Client: The target is YjaB, a putative bacterial N-acetyltransferase: MGTARYAIRPSSSEDGERAVAIWRAAVEATHDFLPPEDLAAIDAEVREFLPQMPLWLAVDDADRPIAFMLLDDGHLEALFIDPAHAGSGVGRTLVAHALQLHPALTTDVNEQNPAALAFYEHLGFQRTGRSELDGQGRPFPLIHLRYQQVLASG

My starting design is an 89-residue minibinder: SLLERLKELVKRFREEKGEISEEEEEEEFKEAIELLRELIKEAPNMSPEERRELFRIILEFIKLFTNPEHREKIAILLFKAFFGYEFNR

What is the site like?

Consultant: It combines a hydrophobic patch, including target W23, V46, F49 and F80, with charged residues such as target E45, D72, E77 and R138. The binder meets it mainly through helices 3 to 5. The structures are modeled rather than measured, so every effect on binding is a prediction. Each round is compared with the best design so far, the reference.

Client: What does E86Y/R89Q do?

Consultant: Predicted binding is improved, and this becomes the reference. In binder helix 5, position 86 trades a salt bridge with target R138 for packing against L34 and I42 and a backbone hydrogen bond to W23. In the tail, R89 only grazes the target, whereas the shorter, neutral Q89 hydrogen-bonds to target T107, Y120 and the backbones of D108 and N110. Either edit could be responsible.

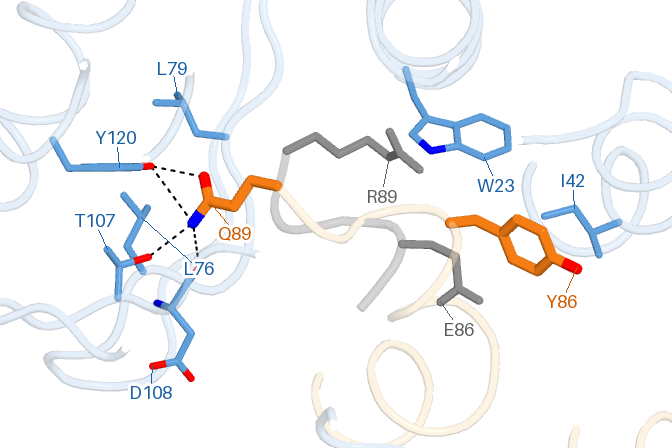
E86Y/R89Q near target W23, I42, T107 and Y120, with old side chains gray, new ones orange and target residues blue, as in all close-ups. Throughout, dashed lines are the polar contacts of just the one model drawn; the text goes by what most predictions agree on, which may be fewer bonds.

Client: And F55Y/F87Y?

Consultant: The pair is predicted to be very damaging, and no reliable pose emerges. In the reference, binder F55 in helix 3 lies against target E45, E48 and F49, while F87 in helix 5 nestles among target W23, V46, L50, F68 and F80. A hydroxyl may be costly to bury in that greasy pocket.

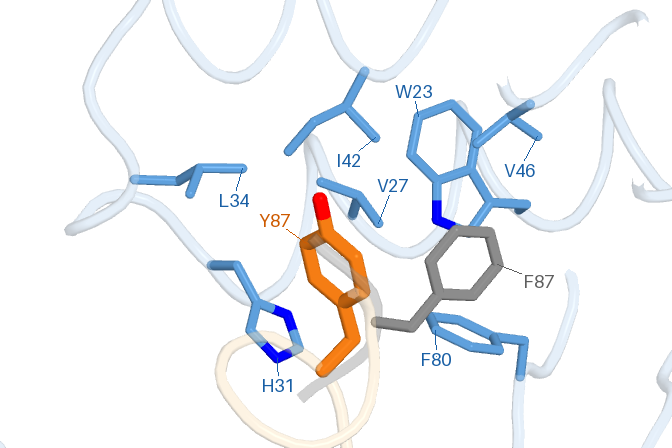
F87Y with target W23, V46 and F80.

Client: What about Y85P?

Consultant: It is predicted to be helpful, and is carried forward. The tyrosine touches target R138 and F140; proline keeps only R138, and binder I76 picks up target P54. Contacts alone hardly explain the gain. Proline often suits a helix's first turn, so it may steady the start of helix 5.

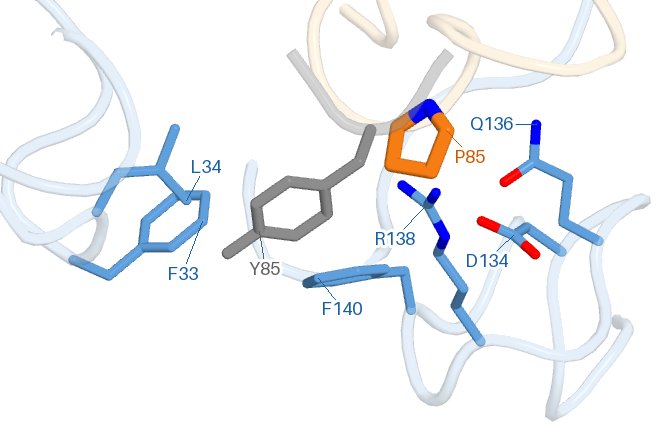
Y85P beside target R138 and F140.

Client: How does F55Y/F87Y fare with that proline present?

Consultant: The variant is again expected to be a far weaker binder, with no dependable placement. Reference F55 touches target E45 and F49, and F87 is enclosed by hydrophobic side chains. The proline apparently does nothing to accommodate the added hydroxyls.

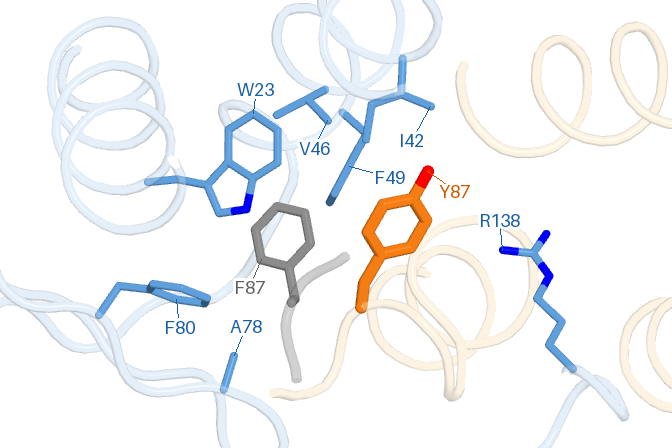
F87Y, laid onto the reference pose, with target W23, V46, F49 and F80.

Client: What happens with F55I/E72W?

Consultant: Predicted binding is sharply reduced. Binder I55 loses the phenylalanine's hold on target E45 and F49. In helix 4, W72 adds target M53 and D72 to the glutamate's contact with P54, but binder I76 lets go of P54. The lost aromatic packing or the new bulk could be to blame.

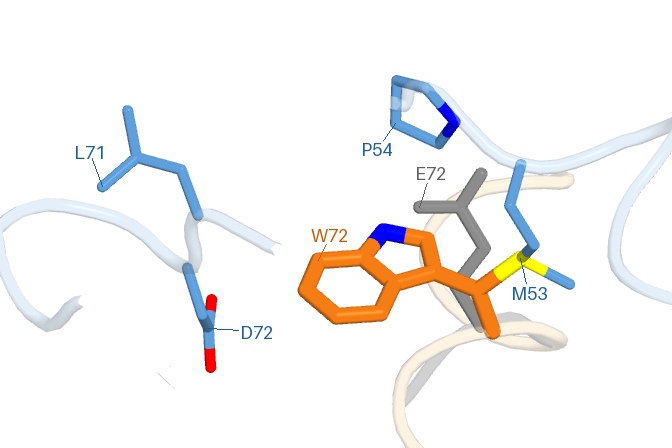
E72W near target M53, P54 and D72, with the old binder laid onto the new pose.

Client: And F87M/Q89D?

Consultant: This is predicted to be severely harmful, leaving the pose uncertain. Methionine lacks the flat ring that binder F87 sets against target W23, F49 and F80. Aspartate is shorter than Q89, charged, and cannot donate side-chain hydrogen bonds, so the links to target T107 and Y120 may suffer too.

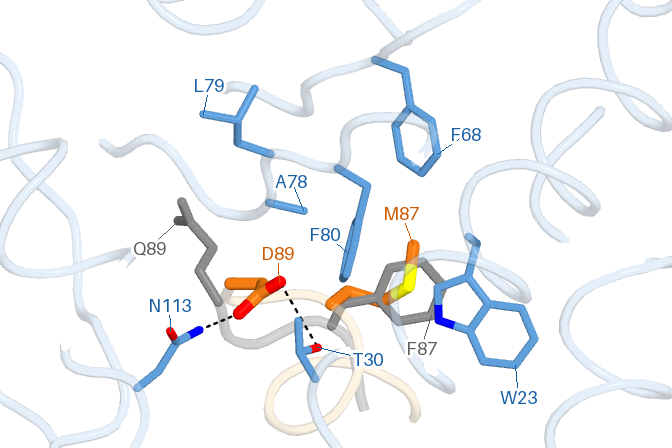
F87M/Q89D with target W23, F68, F80 and N113.

Client: What does F83L/Y86L do?

Consultant: The design is predicted to bind more weakly, so the reference stands. In helix 5, binder L83 keeps target V46 and F49 but loses E45. L86 gives up target I42, and its backbone hydrogen bond moves from W23 to H31. The pose shifts and binder Q89 loses target T107, suggesting that one or both rings help seat the helix.

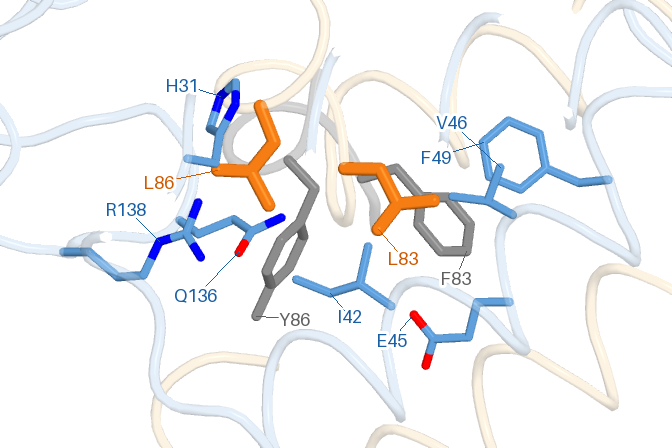
F83L/Y86L near target H31, I42, V46 and F49.

Client: How about F82Y/G84R?

Consultant: These edits are predicted to be advantageous, and both are kept. Binder F82, in the loop before helix 5, just brushes target Q136; tyrosine instead rests on target E45 and hydrogen-bonds to it. G84 has no stable contact, while arginine forms a salt bridge with target E77. Both suit the acidic rim, plausibly outweighing the lost bridge between binder K73 and target D72.

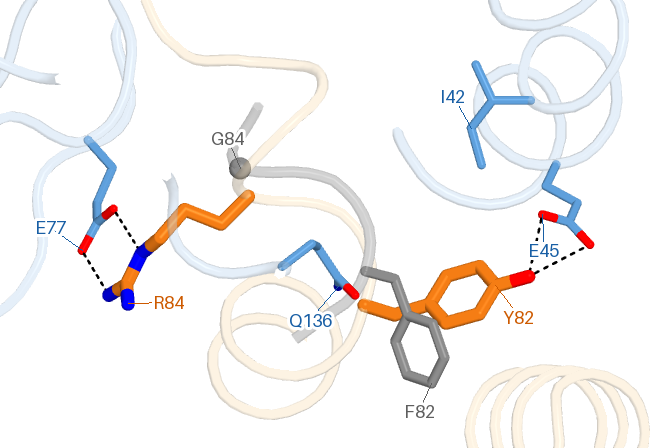
F82Y/G84R with target E45 and E77.

Client: What about F55L/A75E?

Consultant: Expect a weaker binder from this pair. Binder L55 still touches target E45, and E75 in helix 4 adds target M53 to the alanine's contact with Q52. The contacts do not explain the decline, though a charge beside methionine may be unwelcome.

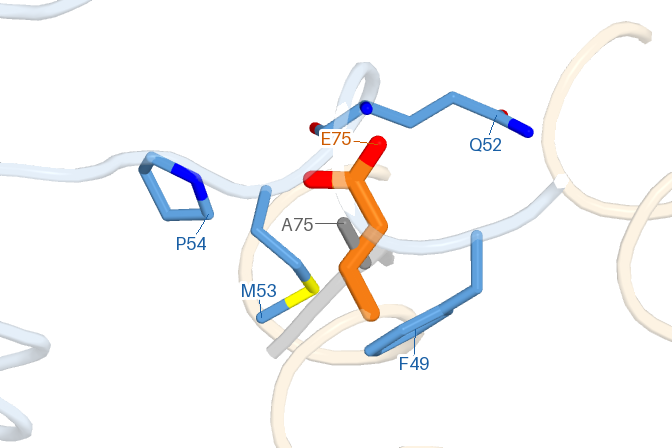
A75E beside target Q52 and M53.

Client: And F83W/Y86H?

Consultant: Predicted binding is greatly reduced. Binder W83 retains target I42, E45 and F49 but loses V46, and neighboring Y82 stops packing against target E45. H86 preserves the tyrosine's contacts with target W23 and I42. Tryptophan may be too bulky here, although the smaller, more polar histidine could also contribute.

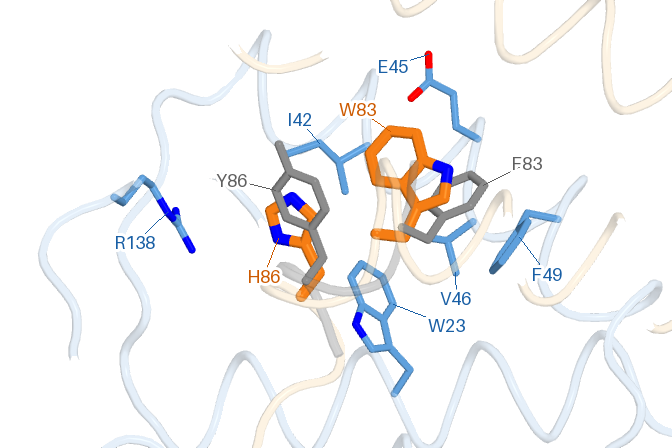
F83W/Y86H with target W23, I42, E45 and V46.

Client: What comes of V10A/F79Y/N88E?

Consultant: Predicted binding is essentially unchanged, and the reference stays. Binder position 10, in helix 1, has no lasting target contact either way. In helix 4, Y79 keeps the ring's packing on target F49, M53, L70 and E77 and adds a hydrogen bond to the E77 backbone. In the tail, E88 exchanges the asparagine's contacts with target H31 and L142 for a salt bridge to R138 and a hydrogen bond to the G135 backbone, but approaches negatively charged D134. Gains and costs may cancel.

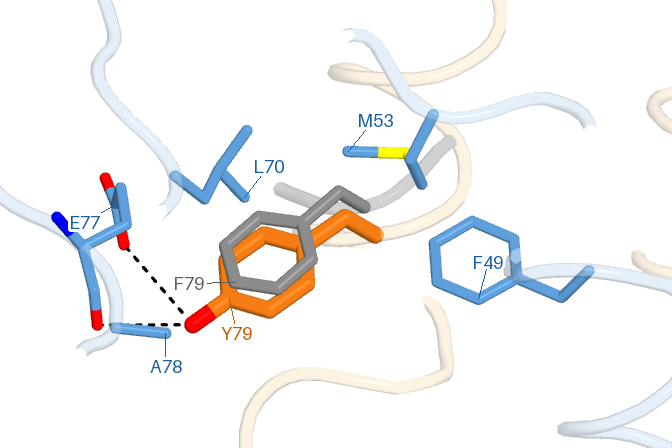
F79Y among target F49, M53, L70 and E77.

Client: What about I62V/F87Y?

Consultant: The variant is predicted to bind much more weakly, and its position on the target is unresolved. Binder I62 in helix 3 only skims target Q52, while F87 fills the pocket by target W23 and F80. With F55 untouched this time, suspicion falls more heavily on the hydroxyl at 87.

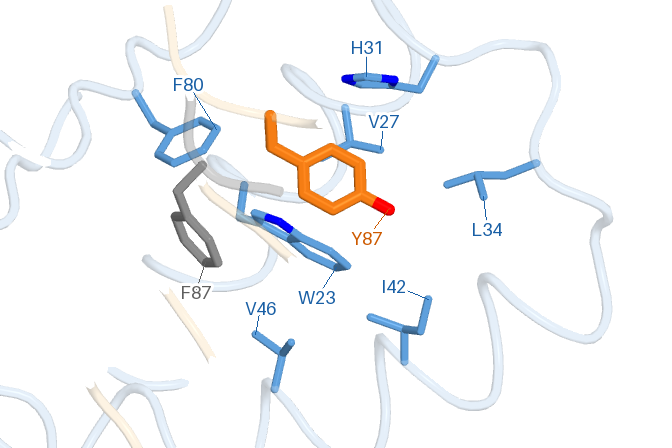
F87Y with target W23, V46 and F80.

Client: And A81P?

Consultant: That edit alone is predicted to be highly damaging, with no trustworthy pose. Binder A81 makes only glancing contact with target Q136, so the cause is probably structural. Unlike position 85, it sits at the end of helix 4, where proline would break a backbone hydrogen bond and could misdirect the segment that follows.

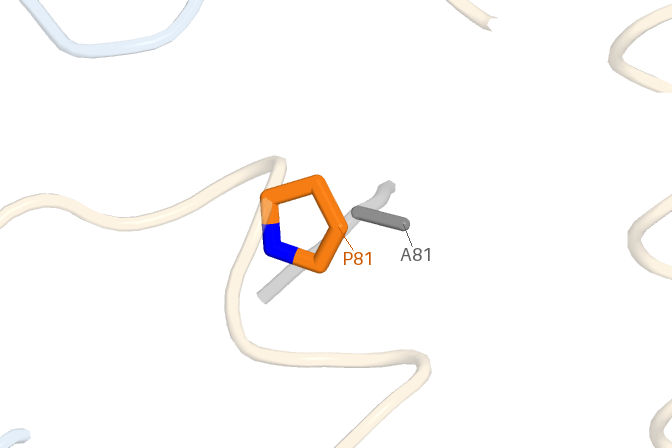
A81P, laid onto the reference pose, with no target residue close enough to draw.

Client: How does K63Q/L78Y/F87L do?

Consultant: Predicted binding is drastically reduced, and the models give no clear arrangement. Binder K63 in helix 3 has no regular target contact. L78 in helix 4 leans on target F49, where tyrosine may crowd it, and leucine at 87 may underfill the pocket around target W23 and F80. Their effects cannot be separated.

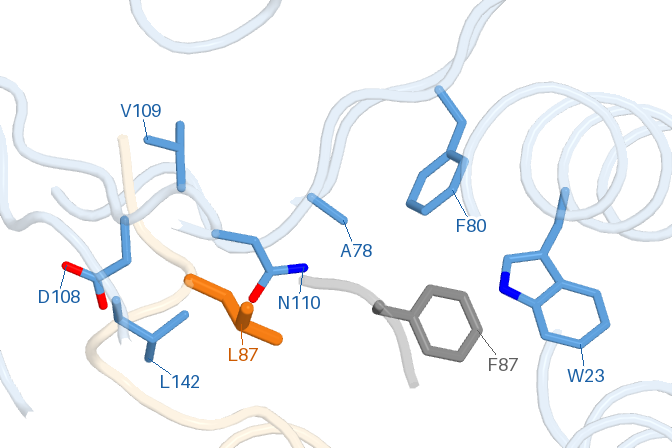
F87L, laid onto the reference pose, near target W23, A78 and F80.

Client: What does F79Y/F83M/N88E do?

Consultant: The design is predicted to bind more tightly and becomes the reference. Binder Y79 again bonds to the target's E77 backbone, and E88 pairs with target R138 despite nearby D134. M83 keeps target E45, V46 and F49 while releasing I42, and binder F87 regains target F49. Flexible methionine may let the neighboring rings settle. The earlier neutral result with F79Y/N88E points toward M83, but that variant also carries V10A, so the credit is uncertain.

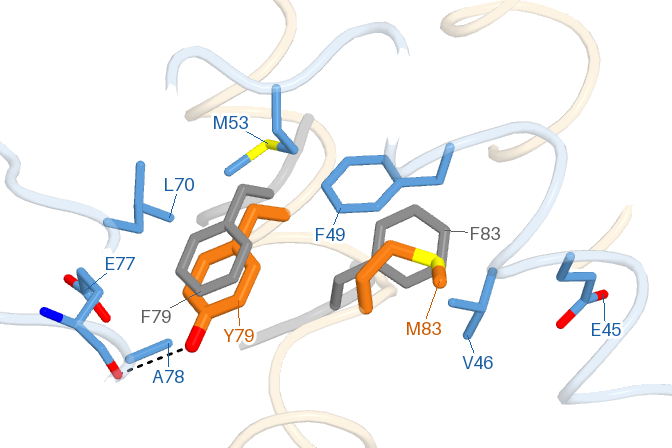
F79Y/F83M with target E45, V46, F49 and E77.

Client: Which design is best overall?

Consultant: This one, carrying F79Y/F82Y/F83M/G84R/Y85P/E86Y/N88E/R89Q. It is expected to be a far stronger binder than the start, with a confidently modeled interface: SLLERLKELVKRFREEKGEISEEEEEEEFKEAIELLRELIKEAPNMSPEERRELFRIILEFIKLFTNPEHREKIAILLYKAYMRPYFEQ

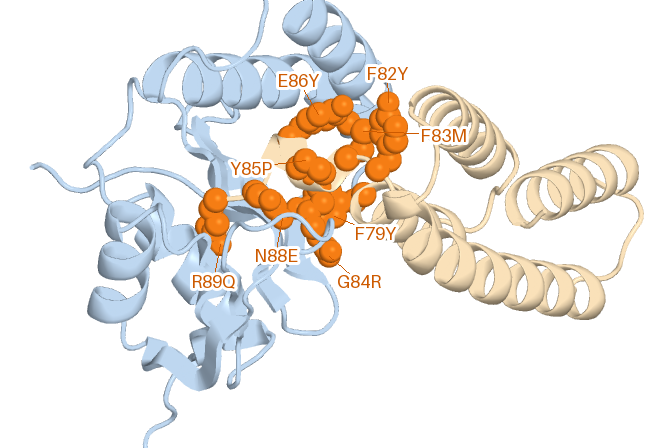
The final complex, with the target pale blue, the binder pale orange and side chains that differ from the start as orange spheres.

Client: So what does this target want?

Consultant: The predictions favor a hydrophobic center with matched polar edges, supplied mostly by binder positions 79 to 89. They favor phenylalanine at 87 against target W23, V46 and F80, an aromatic ring at 79 against F49, M53 and L70, methionine at 83 over V46 and F49, and tyrosine at 86 by I42. Around these, binder Y82 and R84 meet target E45 and E77, binder E88 meets target R138, and binder Q89 hydrogen-bonds with target T107 and Y120.

Proline is favored at 85, early in its helix, and should be avoided at 81. The predictions also argue against replacing binder F87, F55 or Y86, or putting leucine or tryptophan at 83, though each of those warnings comes from combined edits.